Side-chain requirements of a minibinder directed against QslA

The target was the LasR-specific antiactivator QslA domain-containing protein, represented by this sequence: MIKPADVPLGRADFHAQHQVQAREQAEQWLAQRAHLQSSWFSWVATQLYQLSPPEYAAMVRRELQALTE

The starting minibinder had this sequence: LPKTANTIAILVPYLIKILVEDPGDNGFIVKIILGMYKVVKKFKKGSKERKRGVKLVKKLIKEAIKYVKASDNPDAKKLLKLLKKIDKLLSKLQ

All structures and binding outcomes described here were computed predictions, and none was measured.

The first step put tyrosine in place of Gly35, in the binder's second helix, and was predicted to strongly disfavor complex formation. Gly35 had made a backbone hydrogen bond to target Ser42, whereas the variant could not be placed reliably on the target. The helix probably lay too close to the target here to admit an aromatic ring. The starting design remained the reference, the design on which each mutation was made and against which it was judged.

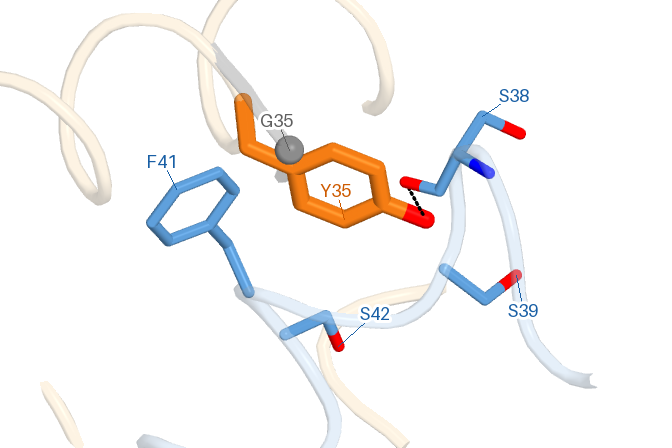
Tyrosine (orange) in place of Gly35 (gray), with target Ser38, Ser39, Phe41 and Ser42 in blue. Throughout, dashed lines are the polar contacts of just the one model drawn; the description keeps to bonds found in a majority of the models.

With lysine in place of Ile32, the binder was expected to bind much less readily. Ile32, also in the second helix, had rested against target Phe41 and Ala45, and no dependable complex emerged without it. The likely cost was burying a charge against nonpolar side chains, and the mutation was discarded.

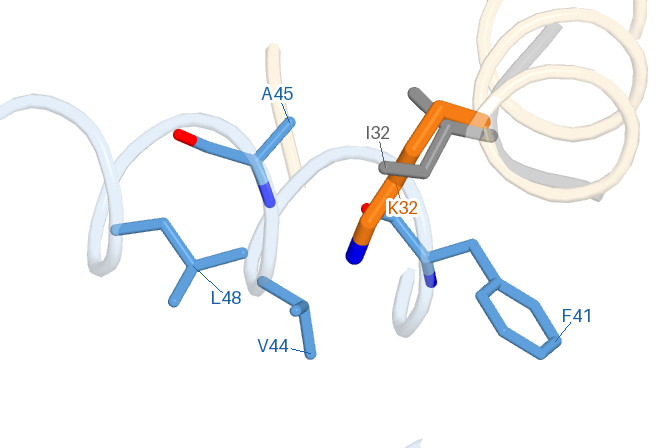
Lysine in place of Ile32, overlaid on the reference pose beside target Phe41, Val44, Ala45 and Leu48.

Once serine stood in place of Gly35, the binder was predicted to bind more tightly. Ser35 kept the backbone hydrogen bond to target Ser42 and added hydrogen bonds to that residue's side chain and to the backbone of Ser38 and Ser42. It also packed against target Phe41 and Ser42. A small hydroxyl-bearing side chain apparently reached polar partners in a space too tight for tyrosine. This variant became the reference.

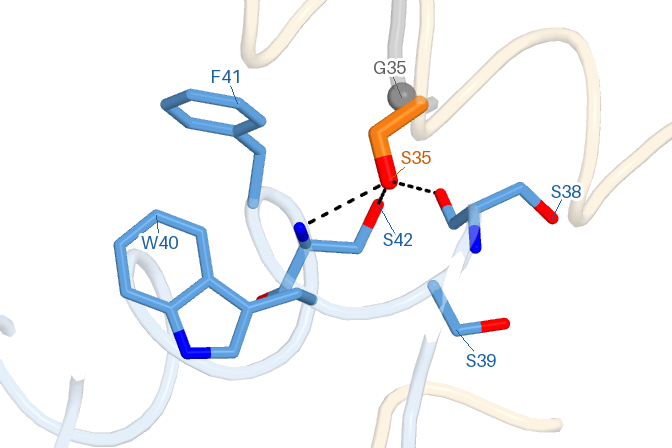
Serine in place of Gly35, with target residues Ser38 through Ser42.

Isoleucine in place of Phe28, in the second helix, amounted to a loss for predicted binding and was not retained. The ring had spanned target Phe41, Val44, Arg61, Leu64 and Gln65. Isoleucine gained a backbone hydrogen bond to Gln65 but no longer reached Phe41 or Val44, suggesting that it was too small for this surface. Elsewhere, binder Pro2 and Leu11 met target Thr46, while binder Asp25 lost its packing and salt bridge with Arg61, and binder Met36 its hydrogen bond to Ser42.

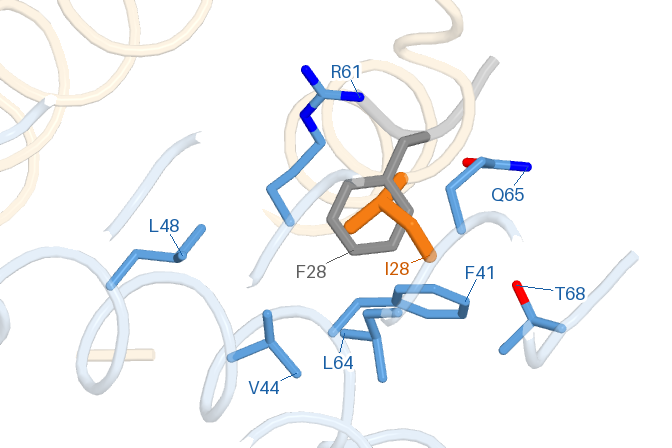
Isoleucine in place of Phe28, with target residues including Phe41, Val44, Arg61, Leu64 and Gln65.

The next step introduced histidine in place of Leu11, in the first helix. Predicted affinity worsened sharply, and the reference stood. Leucine had lain against target Ala45 and Tyr49, but the variant had no well-defined binding position. A flat, polar imidazole was presumably a poor match for this hydrophobic patch.

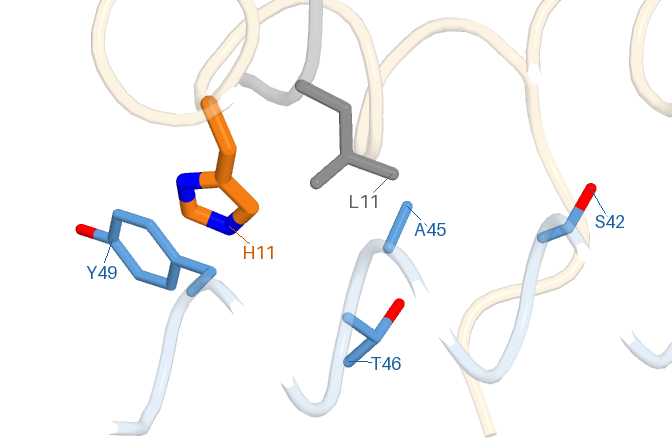
Histidine in place of Leu11, near target Ser42, Ala45, Thr46 and Tyr49.

Leucine in place of Ile32 heavily disfavored formation of the modelled complex and was set aside. No credible arrangement replaced the packing on target Phe41 and Ala45. Since the two isomers are similarly hydrophobic, the result suggested that shape mattered here, perhaps through isoleucine's branch close to the backbone.

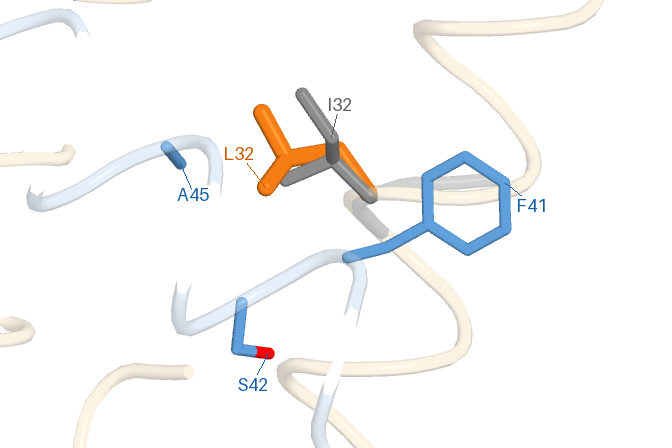
Leucine in place of Ile32, overlaid on the reference pose beside target Phe41, Ser42 and Ala45.

With serine in place of Asp25, near the start of the second helix, the binder was predicted to bind far more readily. Aspartate had packed against target Arg61 and formed salt bridges with Arg61 and Arg62; serine instead hydrogen-bonded to Arg61 and Gln65. Binder Tyr14 and Lys31 also gained hydrogen bonds to the target backbone, at Leu48 and Thr68 respectively. A small neutral side chain sheds water more easily than a carboxylate and may have let the helices settle better, outweighing the lost salt bridges. The reference now carried Ser25 and Ser35.

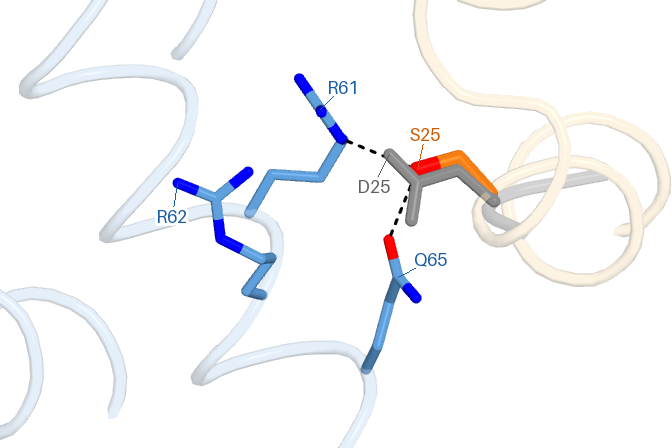
Serine in place of Asp25, with target Arg61, Arg62 and Gln65.

When arginine was put in place of Met36, the binder was expected to bind much more loosely, so methionine was kept. This second-helix residue had contacted the target only through a backbone hydrogen bond to Ser42, which did not explain why the variant lacked a reliable complex. The charge may have disturbed the binder's own packing.

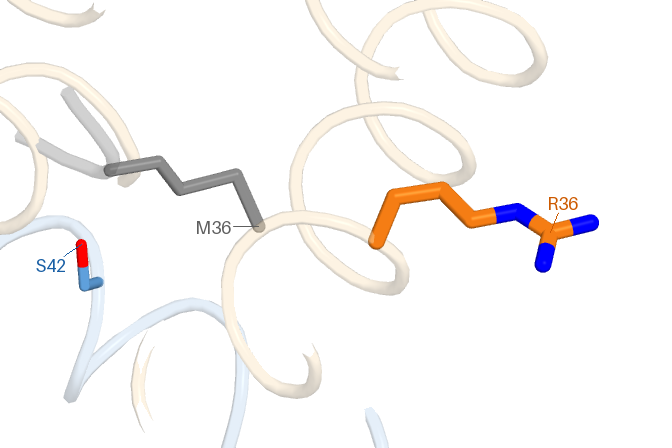
Arginine in place of Met36, overlaid on the reference pose beside target Ser42.

Isoleucine in place of Lys3, in the binder's N-terminal loop, represented a gain for predicted binding. Lysine had made no persistent contact, whereas isoleucine lay against target Ser42 and Trp43, plausibly because a compact nonpolar group suited the indole ring. Binder Val39 also came to touch target Ser39. In exchange, binder Leu1 left Trp43, Pro2 left Ser42, and the backbone of Ser35 lost its hydrogen bond to Ser42. Ile3 joined the two serines in the reference.

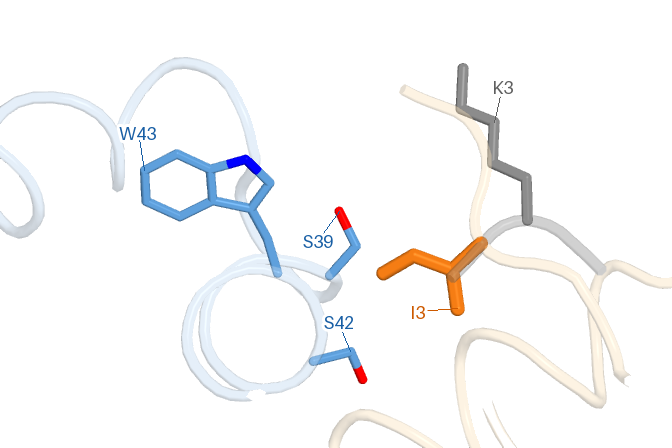
Isoleucine in place of Lys3, with target Ser39, Ser42 and Trp43.

Glutamine was then tested in place of Ile32. Computed affinity fell steeply, and the reference was unchanged. Where isoleucine had covered target Phe41 and Ala45, glutamine yielded no trustworthy binding geometry. Its amide, although uncharged, probably supplied neither the nonpolar surface nor the shape that the site required.

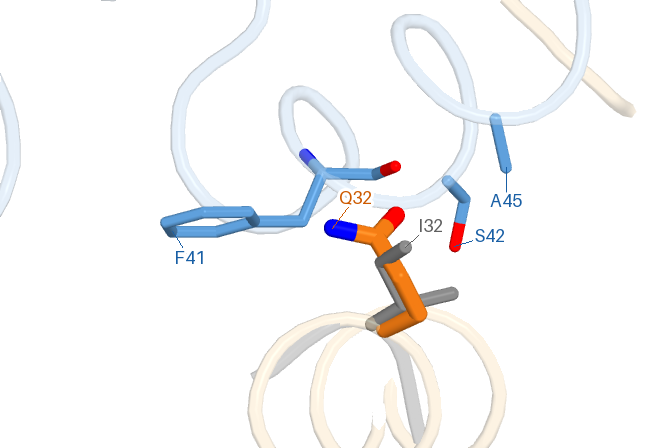
Glutamine in place of Ile32, overlaid on the reference pose beside target Phe41, Ser42 and Ala45.

Isoleucine in place of Phe28, now in the presence of Ile3 and Ser25, was predicted to disfavor complex formation greatly and was again rejected. It retained target Phe41, Arg61, Leu64 and Gln65 and made a backbone hydrogen bond to Gln65, while binder Ser25 gained packing against Arg61. Only the contact with Val44 disappeared, so the contacts alone did not account for the size of the loss.

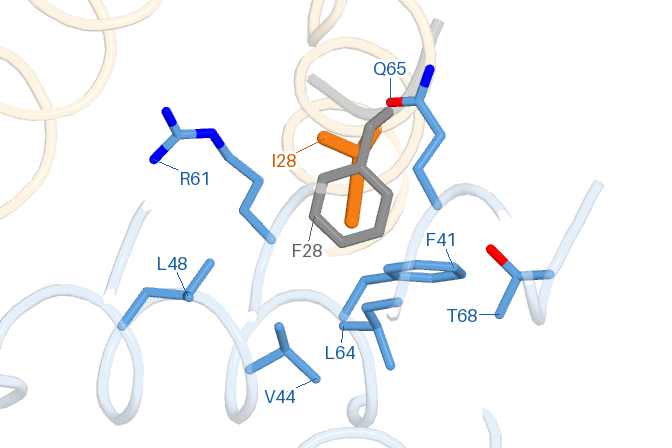
Isoleucine in place of Phe28, with target residues including Phe41, Val44, Arg61, Leu64 and Gln65.

With glycine restored in place of Ser35, the modelled binder bound less readily. The serine's hydrogen bonds to target Ser38 and Ser42 and its packing on Phe41 gave way to a backbone hydrogen bond to Ser42. Binder Ile3 shifted from target Trp43 to Thr46, and binder Lys38 and Val39 lost touch with target Ser38 and Ser39. The hydroxyl thus appeared to steady the surrounding interface, and Ser35 stayed.

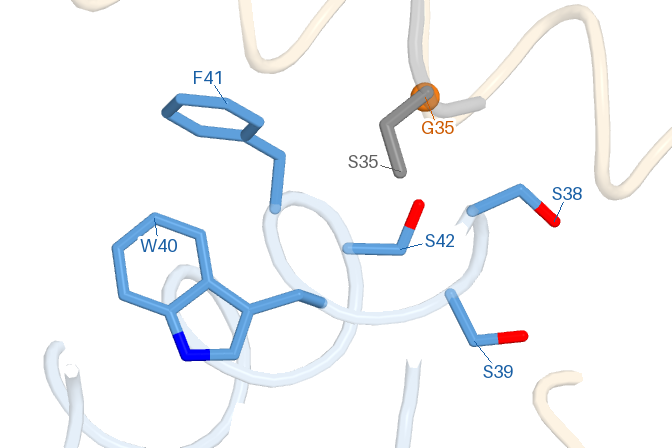
Glycine in place of Ser35, with target residues Ser38 through Ser42.

Once threonine stood in place of Tyr14, in the first helix, the binder was predicted to bind more loosely. Tyrosine had packed against target Leu48 and Tyr49, while threonine only grazed Tyr49. The shorter side chain seemed unable to bridge the gap, and the reference kept its tyrosine.

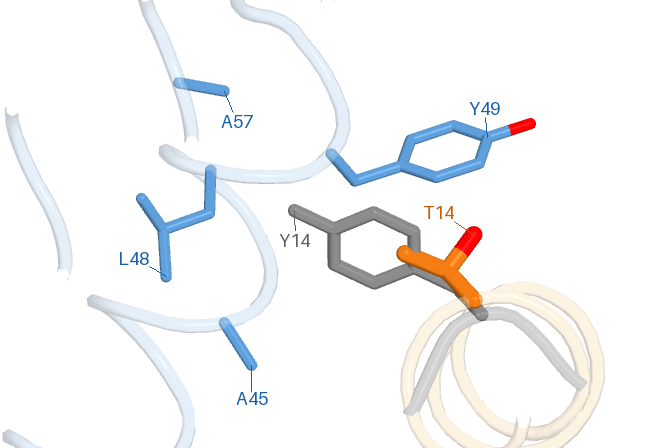
Threonine in place of Tyr14, near target Ala45, Leu48, Tyr49 and Ala57.

Isoleucine in place of Tyr14 was a large loss for computed binding and was also dropped. The packing on target Leu48 and Tyr49 gave way to an uncertain placement of the whole binder. Hydrophobicity apparently could not substitute for the ring's reach and flat face, although the contacts did not show why isoleucine fared worse than threonine.

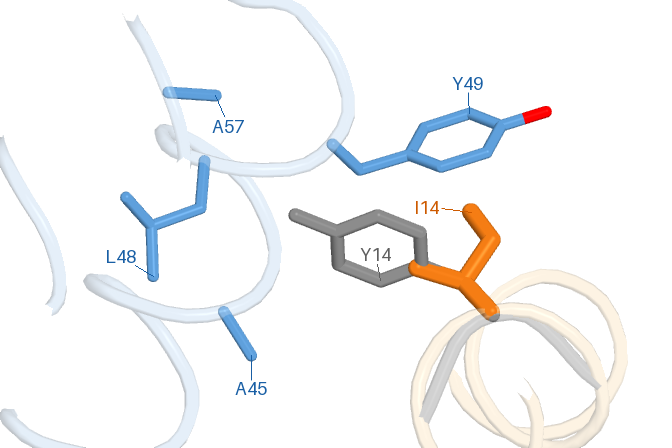
Isoleucine in place of Tyr14, overlaid on the reference pose beside target Ala45, Leu48, Tyr49 and Ala57.

Another step put leucine in place of Ile3. Predicted affinity was roughly maintained, and Ile3 remained in the reference. Leucine still touched target Ser42 but no longer Trp43, which suggested that the tryptophan contact was dispensable and that this loop tolerated either aliphatic shape.

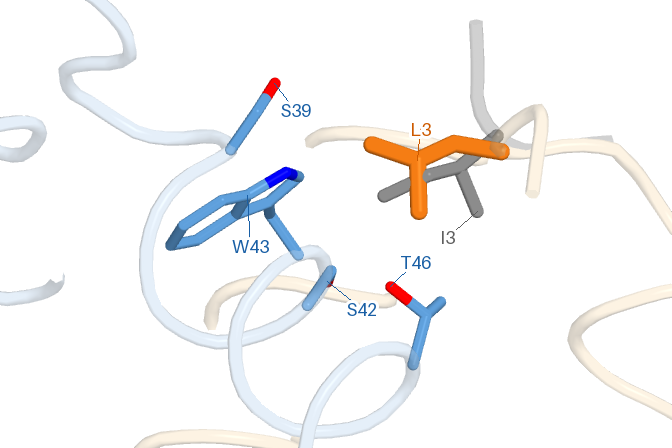
Leucine in place of Ile3, with target Ser39, Ser42, Trp43 and Thr46.

Methionine in place of Phe28 was expected to disfavor complex formation and was not carried forward. It preserved the packing on target Arg61, Leu64 and Gln65 but lost Phe41 and Val44. Like isoleucine, the flexible chain probably could not cover the breadth of surface that the ring had.

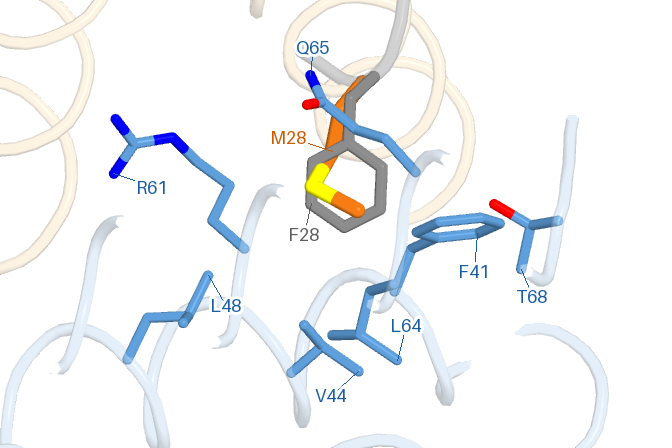
Methionine in place of Phe28, with target residues including Phe41, Val44, Arg61, Leu64 and Gln65.

With arginine in place of Ser35, the binder was predicted to bind far less readily, and the reference held. Serine had fitted against target Ser38, Phe41 and Ser42, whereas arginine gave no convincing complex. As with tyrosine at this position, excess bulk was the simplest explanation.

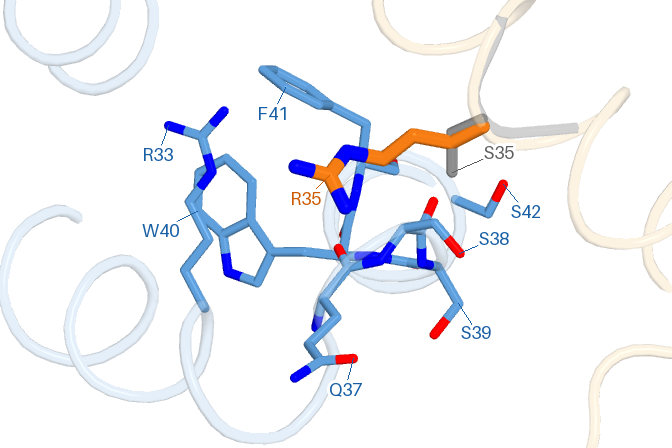
Arginine in place of Ser35, overlaid on the reference pose near target Arg33, Gln37 and Ser38 through Ser42.

The best design of the series carried isoleucine in place of Lys3, serine in place of Asp25 and serine in place of Gly35. It ranked far above the starting design in predicted binding, and its interface was modelled with confidence.

Its sequence was: LPITANTIAILVPYLIKILVEDPGSNGFIVKIILSMYKVVKKFKKGSKERKRGVKLVKKLIKEAIKYVKASDNPDAKKLLKLLKKIDKLLSKLQ

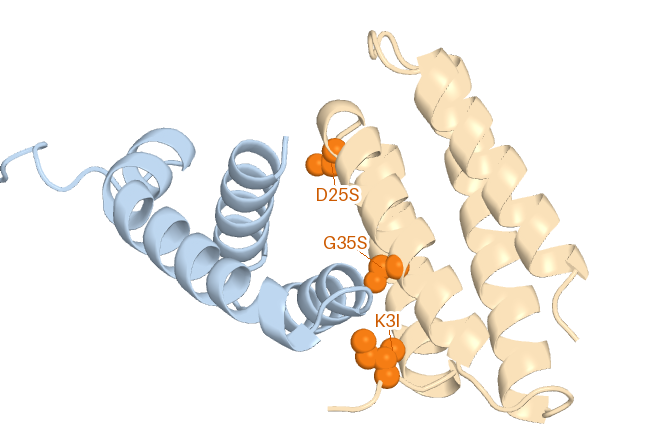
The complete final complex, with the target in pale blue, the binder in pale orange and side chains that differ from the start as orange spheres.

Taken together, the predictions favored a closely fitted hydrophobic center. This meant a broad aromatic ring at binder position 28 across target Phe41, Val44, Arg61, Leu64 and Gln65, and isoleucine at 32 against Phe41 and Ala45. From the first helix, it meant leucine at 11 against target Ala45, Thr46 and Tyr49, and tyrosine at 14 against Leu48 and Tyr49. Binder Ile10 and Ile18 added packing and Asp22 formed salt bridges with target Arg61 and Arg62, but these positions were not varied.

Around that center, the predictions favored serine at binder position 35 for hydrogen bonds to target Ser38 and Ser42, serine over aspartate at 25 beside target Arg61, and isoleucine or leucine at 3 near target Ser42. They weighed against bulky residues at 35, nonaromatic replacements at 14 and 28, polar or charged groups at 11 and 32, and arginine at 36. At position 32 even leucine was disfavored, so this target appeared to select for side-chain shape as well as hydrophobicity.